Designing a minibinder against a bacterial low-complexity protein

The surface our binder covers runs from the target's N-terminal tail, across a stretch of arginine-bearing loops, to a helix near the C terminus and the loop that follows it. Our target is a bacterial low-complexity protein, though the sequence here may be just one domain of it, and the binder is a helical miniprotein of 90 residues.

Here is the target: MPTPRIIDDGAYHCLRLADFEGFHEHIANRATVDFSNSDLRGVDLRAIDPRKVILRGAYLRDADLRGLDLRDAELEGCSLRHAQVSGTFFPANVSPQEIQNSVEYGTRVRTTDG

And here is the starting binder: DRYAEIFRERFGFADDIDEIMEDLREMVRKISDAQLVQELLGRAFAGAGLSDADIEEVYETLLDFLRENAGDRIDLSAITLEAFRREVRQ

A model of the two together, with the target as the first chain:
Amino acid sequence: MPTPRIIDDGAYHCLRLADFEGFHEHIANRATVDFSNSDLRGVDLRAIDPRKVILRGAYLRDADLRGLDLRDAELEGCSLRHAQVSGTFFPANVSPQEIQNSVEYGTRVRTTDG
Amino acid sequence: DRYAEIFRERFGFADDIDEIMEDLREMVRKISDAQLVQELLGRAFAGAGLSDADIEEVYETLLDFLRENAGDRIDLSAITLEAFRREVRQ
Repeated sequence: MPTPRIIDDGAYHCLRLADFEGFHEHIANRATVDFSNSDLRGVDLRAIDPRKVILRGAYLRDADLRGLDLRDAELEGCSLRHAQVSGTFFPANVSPQEIQNSVEYGTRVRTTDG
Repeated sequence: DRYAEIFRERFGFADDIDEIMEDLREMVRKISDAQLVQELLGRAFAGAGLSDADIEEVYETLLDFLRENAGDRIDLSAITLEAFRREVRQ
């Protein structure tokens, strides 16, 4: 059974502690960081550049995603129970119903490009 | 929670199973449509890496859970192993 992943990466740890200055310092010279299947429950993600952070399968329960442009993100397998999604732009390969079900019931998002 | 303990001990589910079971209790409280419940149950366990044998045992355990928590309010005959397996594997 997969479990939420705790990643040995300074960017990840900074983000989980709401140390956004530290987060940006850790990612300044990196093209992307792989937070797939990671534990991001309750994390304020509004400071990220979604093009730099891989979120496939991430545990986003109670996360704050408000205003993020996720249209180019890969969200297959993410769980969004109680996530704040006001103004969030979601990818075209995820139906609004999949997002609503995940926010309301904690189900894992299924994308159509698989 | 008796069902969370069953899933943890028999199927090796991780510490997120308590959150999953809490979400399932809310789902059962709010939804009477058996087809929707079937879909959401499968999506709750998607990506868990369950064997075919474990999928069947999880399904049977979930039916017991539904019988206890929803009674006659949800038509359990509409919730099938084949559909559950399909949803879990997608």

At the outset, the binder's second helix presents acidic side chains to target Arg41, Arg61 and Arg81. Its third helix lies along the target segment from Asn101 to Arg110, and its loops reach target Met1 and Thr3. Every structure and outcome we will discuss is a prediction from a model, and none has been checked by experiment.

Each variant carries one or two substitutions in the binder. We compare it with the parent sequence, meaning the most successful design up to that point.

We begin with L40H and R43Q together, and the modelled interface deteriorates sharply. In the parent, binder Leu40 rests against target Asn101, Tyr105 and Thr107. Binder Arg43 lies along target Thr107 and Arg110 and hydrogen bonds to the backbone of Arg108. The variant cannot be placed reliably on the target, so we have no new contacts to read. Histidine is more polar than leucine and glutamine lacks arginine's reach and charge, so either could be responsible.

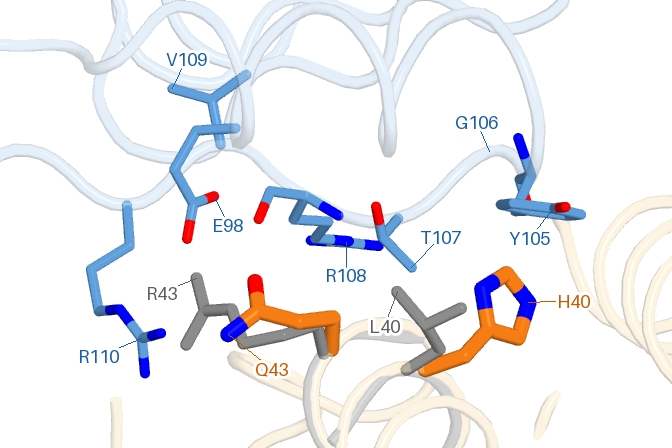
L40H and R43Q are overlaid on the parent's pose near target Tyr105 to Arg110, with old side chains in gray, new ones in orange and target residues in blue. In every panel, a dashed line is a polar contact in that particular model; the text goes by what most predictions agree on, which may be fewer bonds.

Pairing D23P with E26D also brings a large deterioration, with no dependable binding geometry. Binder Asp23 normally forms salt bridges with target Arg61 and Arg81, and binder Glu26 shares Arg81. Proline removes a charge and tends to disrupt a helix, while aspartate keeps its charge on a shorter arm. Both could plausibly loosen the hold on these arginines.

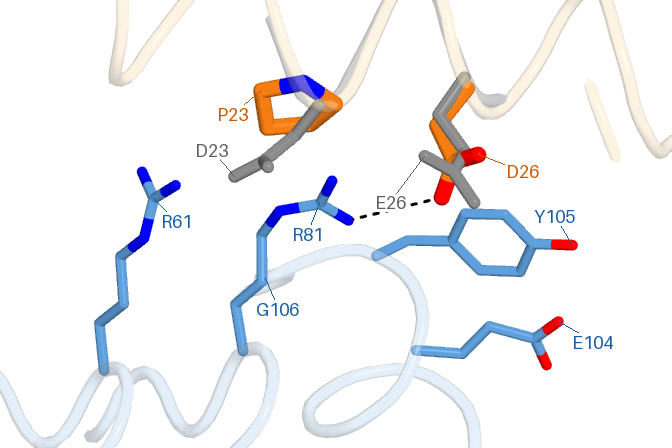
D23P and E26D are shown with target Arg61, Arg81 and Tyr105.

With A14V and A46Q, the modelled interface is much poorer. Both alanines sit in binder loops, Ala14 against target Thr3 and Ala46 just grazing target Arg108. Larger side chains might crowd the target or reshape the loops, but the variant's placement is uncertain, and such light contacts explain little.

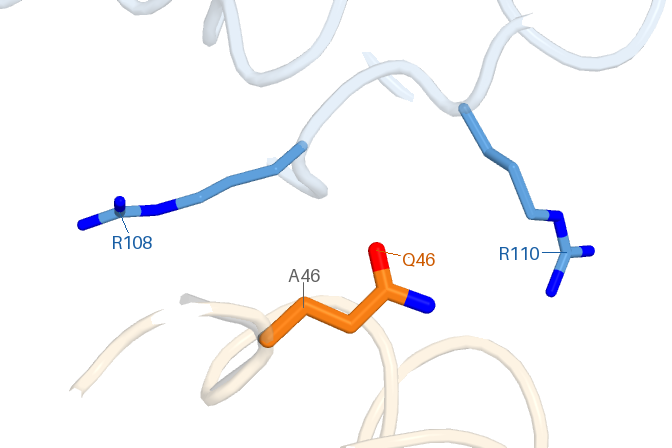
A46Q appears beside target Arg108 and Arg110, with the variant superimposed on the parent's pose.

Now take I31T alone. The modelled interface deteriorates severely, and the prediction no longer settles on a complex. Binder Ile31, in the loop after the second helix, leans on target Tyr105. Threonine keeps the branched shape but is smaller and carries a hydroxyl, which suggests that the tyrosine ring needs a nonpolar partner of about isoleucine's size.

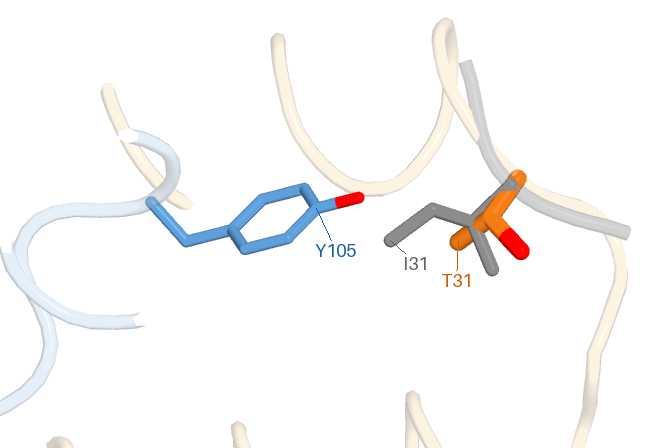
I31T is shown next to target Tyr105.

E19Q sets the modelled interface far back. Binder Glu19, on the second helix, lies against target Arg41 and Arg61 and forms a salt bridge with Arg41. Glutamine has almost the same shape, yet the variant finds no convincing position on the target. We can infer that the negative charge matters here.

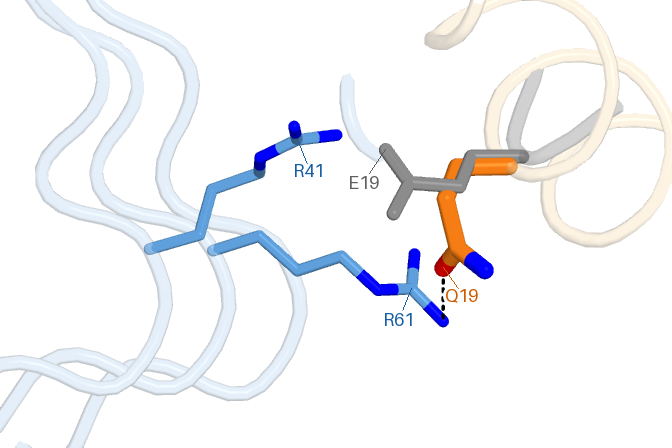
E19Q is shown with target Arg41 and Arg61.

When we make F13L, the modelled interface again deteriorates greatly, leaving the docking in doubt. Binder Phe13 sits in a loop and touches target Met1. Leucine is hydrophobic too, so the loss may reflect the broad aromatic face, which can cradle a methionine and may also support the binder's own fold.

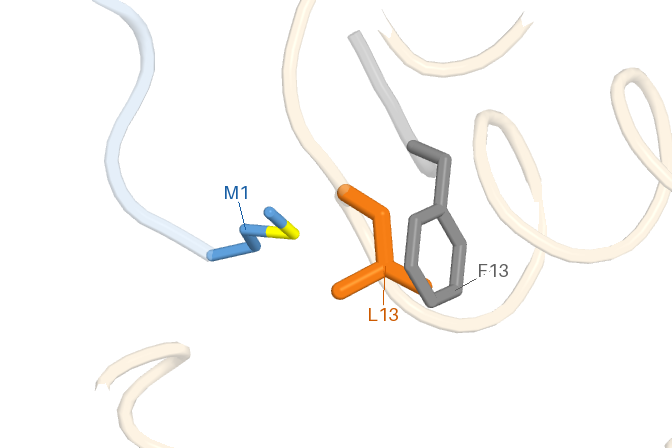
F13L is drawn beside target Met1.

The combination of R43V and A46Y produces a steep decline in the modelled interface. Valine cannot match the reach of binder Arg43 along target Thr107 to Arg110, and tyrosine adds a large ring where binder Ala46 only brushed target Arg108. Without a trustworthy complex, and with two changes at once, we cannot apportion the damage.

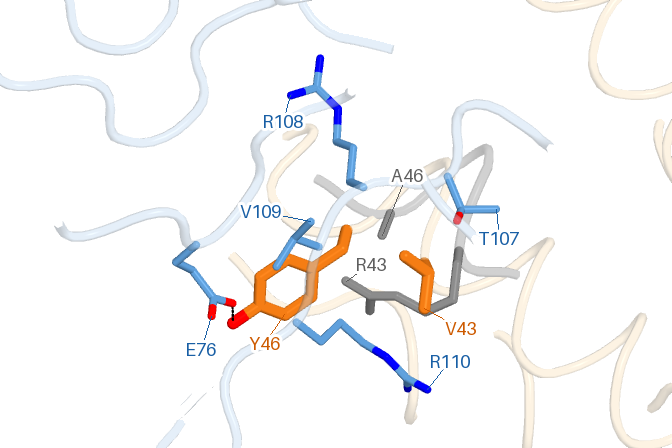
R43V and A46Y are shown with target Glu76 and Thr107 to Arg110.

L40T, on its own, makes the modelled interface far worse, and the binder's position becomes unclear. Binder Leu40 projects from the third helix toward target Asn101, Tyr105 and Thr107. Threonine offers less nonpolar surface and is less comfortable in a helix, so it probably leaves this patch poorly covered.

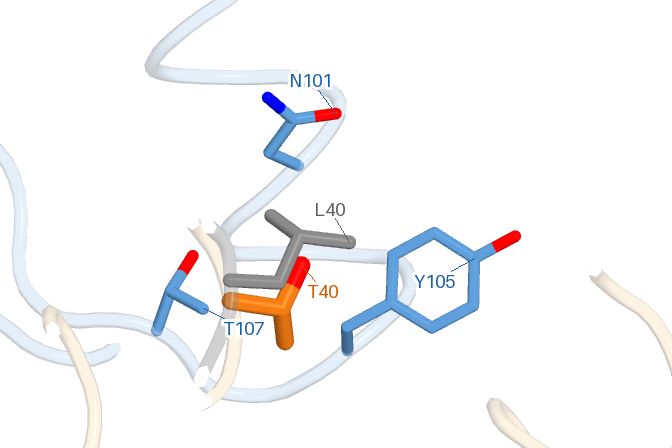
L40T is overlaid on the parent's pose among target Asn101, Tyr105 and Thr107.

Next come I31R and R43W, and the deterioration is large. A charged side chain replaces binder Ile31 against target Tyr105, and a rigid indole replaces the flexible binder Arg43 beside the target loop. Either change could spoil the fit, and no reliable arrangement emerges to tell us which does.

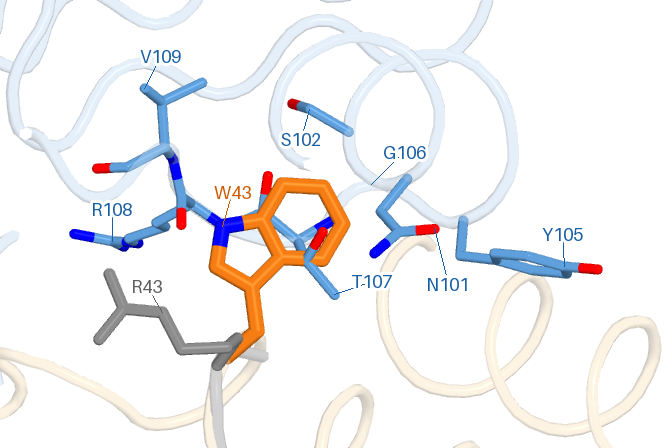
R43W is superimposed on the parent's pose near target Asn101 and Tyr105 to Val109.

With M27L the modelled interface deteriorates clearly, though less than in the preceding variants. Binder Met27, on the second helix, joins Ile31 against target Tyr105. Leucine keeps the hydrophobic character, but this complex is also uncertain. Perhaps unbranched methionine adapts to the ring in a way that leucine cannot.

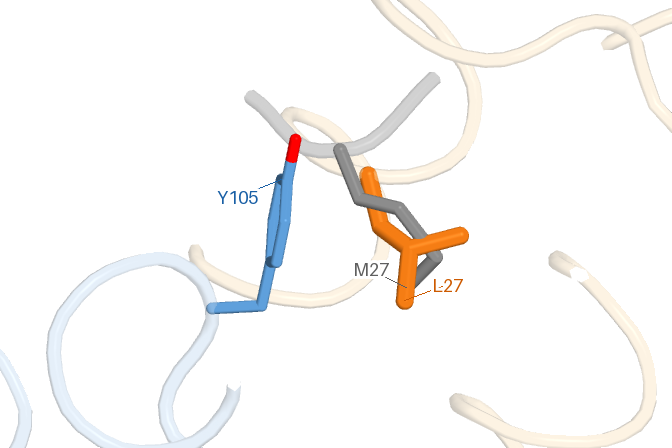
M27L is shown against target Tyr105.

D23Y causes a major deterioration, with no credible docking. Here binder position 23 changes alone, giving up the carboxylate that bridges target Arg61 and Arg81. Tyrosine can stack against arginine, but it is bulky and neutral. Together with the proline variant, this suggests that the site favors a compact acid.

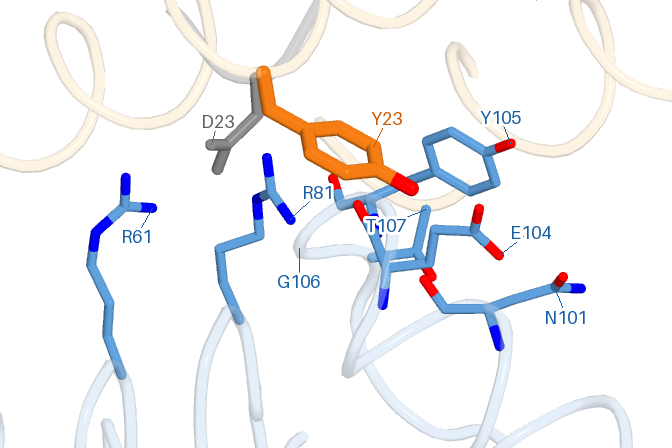
D23Y is laid onto the parent's pose near target Arg61, Arg81 and Tyr105.

For K30W, the modelled interface is substantially worse and its geometry unresolved. Binder Lys30, at the end of the second helix, forms a salt bridge with target Glu104. Tryptophan cannot supply that charge, and the nearby target Tyr105 apparently offers the new ring no compensating contact.

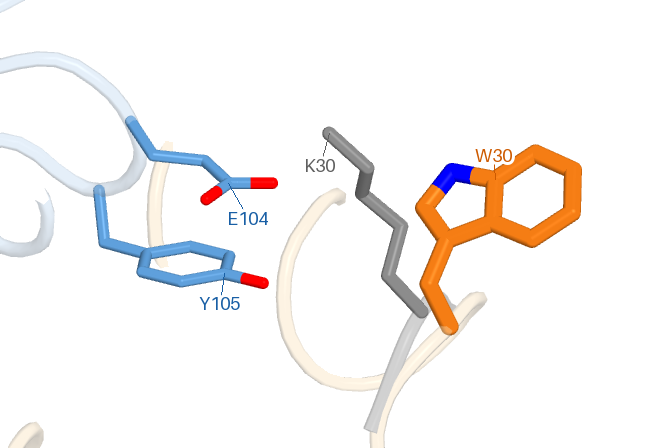
K30W is shown with target Glu104 and Tyr105.

Now L40F, and the modelled interface improves greatly. Where binder Leu40 touched target Asn101, Tyr105 and Thr107, phenylalanine lies against Gly106 and Thr107. Glycine has no side chain, so it leaves backbone exposed for a flat ring to cover. Meanwhile, binder Arg43 gains a salt bridge with target Glu98 and closer contact with target Arg108. The ring seems to seat this helix better, and the threonine and histidine variants fit a preference for a large nonpolar group. L40F enters the parent sequence.

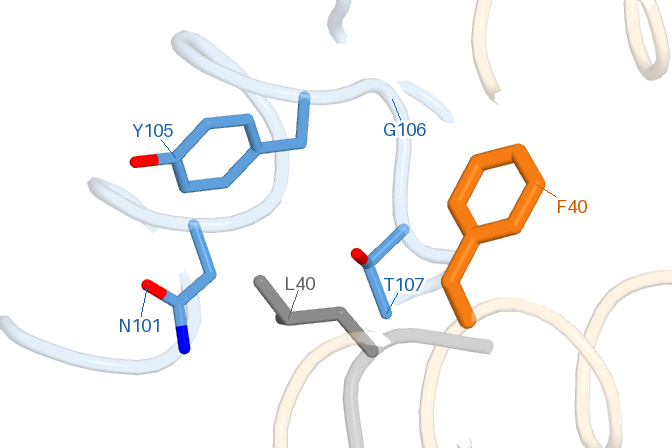
L40F is shown with target Asn101, Tyr105, Gly106 and Thr107.

On this new parent we try I31W with R43F, and the modelled interface deteriorates heavily. Tryptophan is much bulkier than binder Ile31 at target Tyr105. Phenylalanine cannot reproduce the salt bridge from binder Arg43 to target Glu98, or offer a side-chain hydrogen bond. The complex becomes indeterminate, and either substitution could account for that.

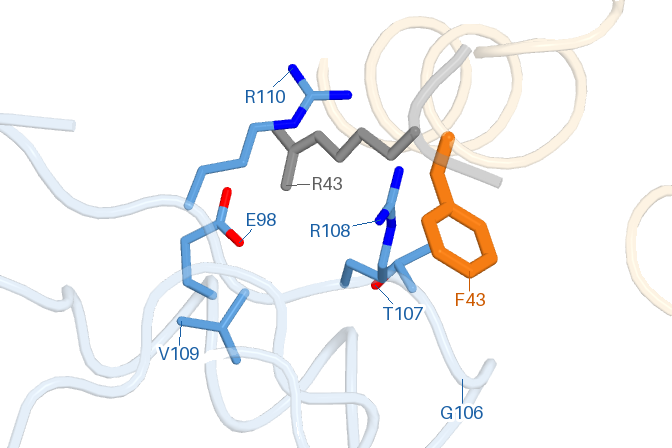
R43F is drawn with target Glu98 and Gly106 to Arg110.

R25K with A48S improves the modelled interface. Binder position 25, on the second helix, has no consistent target contact as either arginine or lysine. In a binder loop, Ala48 touched target Met1, whereas Ser48 touches target Pro2. A small polar residue may suit this spot beside the tail, but we cannot separate its effect from that of the lysine. Both are carried forward.

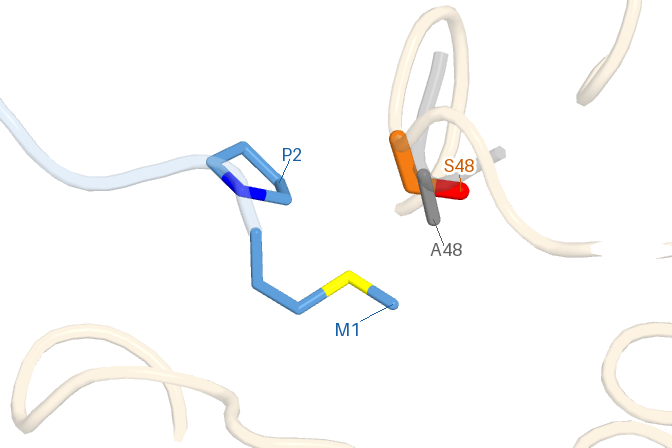
A48S is shown beside target Met1 and Pro2.

E19S leads to a large deterioration, and the binder no longer docks with any certainty. In the current parent, binder Glu19 forms salt bridges with both target Arg41 and Arg61. Serine is short and neutral. Since glutamine also did badly, the simplest reading is that these arginines need a negative charge.

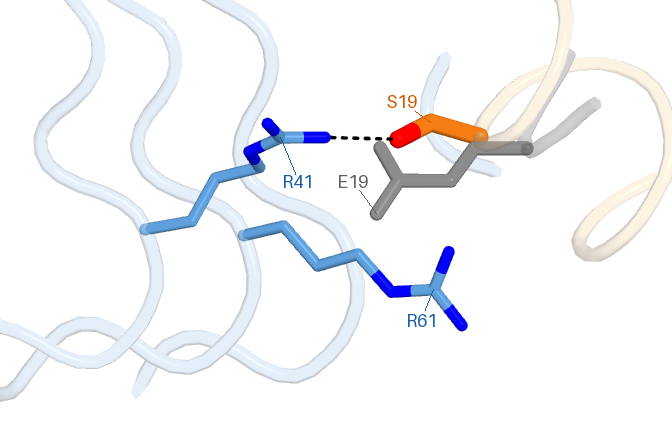
E19S is drawn with target Arg41 and Arg61.

What about R43K? The modelled interface deteriorates drastically, with no well-defined complex. Lysine keeps the positive charge that binder Arg43 offers target Glu98, but it lacks the flat guanidinium group and its spread of hydrogen-bond donors. Arginine's shape therefore probably matters along target Thr107, Arg108 and Arg110, despite the like charges there. That would also fit the paired variants with glutamine, valine, tryptophan and phenylalanine.

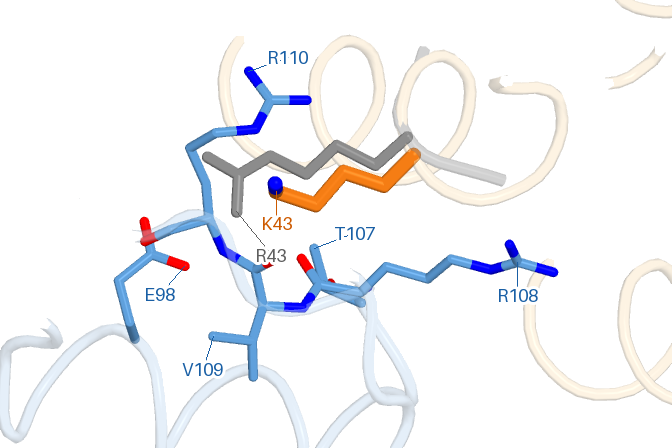
R43K is overlaid on the parent's pose near target Glu98 and Thr107 to Arg110.

With I20T and T61L, the modelled interface improves. Binder position 20 is on the second helix and position 61 on the fourth, and neither makes lasting contact with the target before or after. Elsewhere, binder Asp15 gains a salt bridge with target Arg41. An adjustment within the binder may bring that acid into reach, although the contacts do not show how, or which substitution is responsible. Both join the parent sequence.

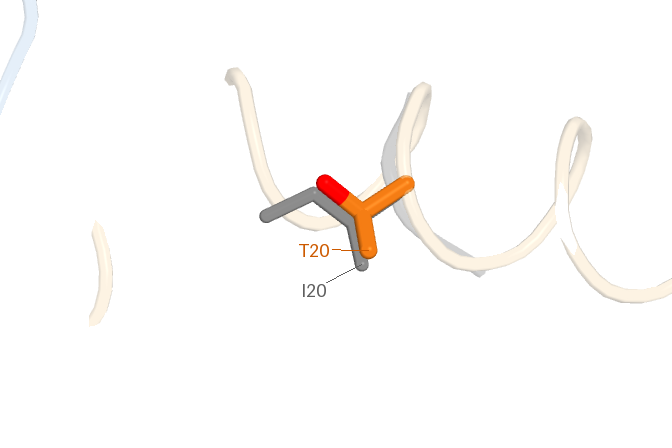
I20T is shown with no target residue close enough to draw.

F13I together with G47A makes the modelled interface deteriorate markedly. Binder Ile13 loses the steady contact that Phe13 made with target Met1. In another binder loop, Gly47 skimmed target Met1 and Pro2, while Ala47 skims only Met1. The salt bridges from binder Asp15 to target Arg41 and from binder Lys30 to target Glu104 also disappear, suggesting a wider shift. The earlier F13L result makes the missing ring a suspect, but replacing a flexible glycine could contribute too.

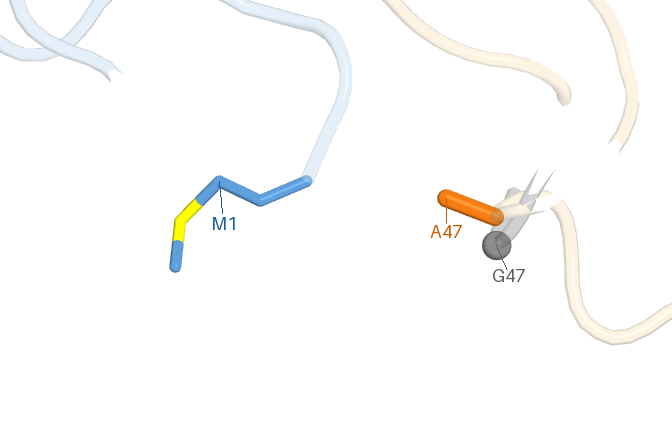
G47A is shown next to target Met1.

The best design overall therefore carries I20T, R25K, L40F, A48S and T61L. Its modelled interface is far better than the starting one and is predicted with confidence, although whether it really binds remains unknown.

Its sequence is: DRYAEIFRERFGFADDIDETMEDLKEMVRKISDAQLVQEFLGRAFAGSGLSDADIEEVYELLLDFLRENAGDRIDLSAITLEAFRREVRQ

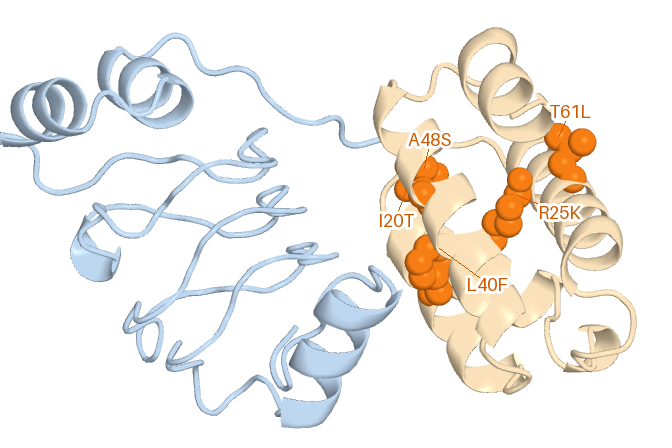
The whole final complex has the target in pale blue and the binder in pale orange, with side chains that differ from the start as orange spheres.

So what does this target want from a binder? The predictions favor an acidic face on the second helix to meet its arginines. Binder Glu19 pairs with target Arg41 and lies against Arg61, while binder Asp23 bridges Arg61 and Arg81, and neither tolerates the neutral replacements tried. Binder Asp15, Asp16 and Glu26 extend this face to target Arg41, Arg108 and Arg81, respectively, and binder Glu87 pairs with target Arg110, though none of these is tested alone.

The predictions also favor specific nonpolar shapes on the binder: phenylalanine at 40 over target Gly106 and Thr107, methionine at 27 and isoleucine at 31 against target Tyr105, and phenylalanine at 13 against target Met1. Positive charge belongs opposite the target's glutamates, with binder Lys30 facing Glu104 and binder Arg43 facing Glu98 while hydrogen bonding to the backbone of Arg108.

On this evidence, we should avoid neutralizing the central acids, putting small polar residues at binder positions 31 or 40, and trading Lys30 for a bulky ring. Enlarging the small loop residues at 14, 46 and 47 also looks risky, though those changes come only in pairs. Even conservative swaps deserve caution, because the predictions disfavor lysine at 43 and leucine at 13 or 27.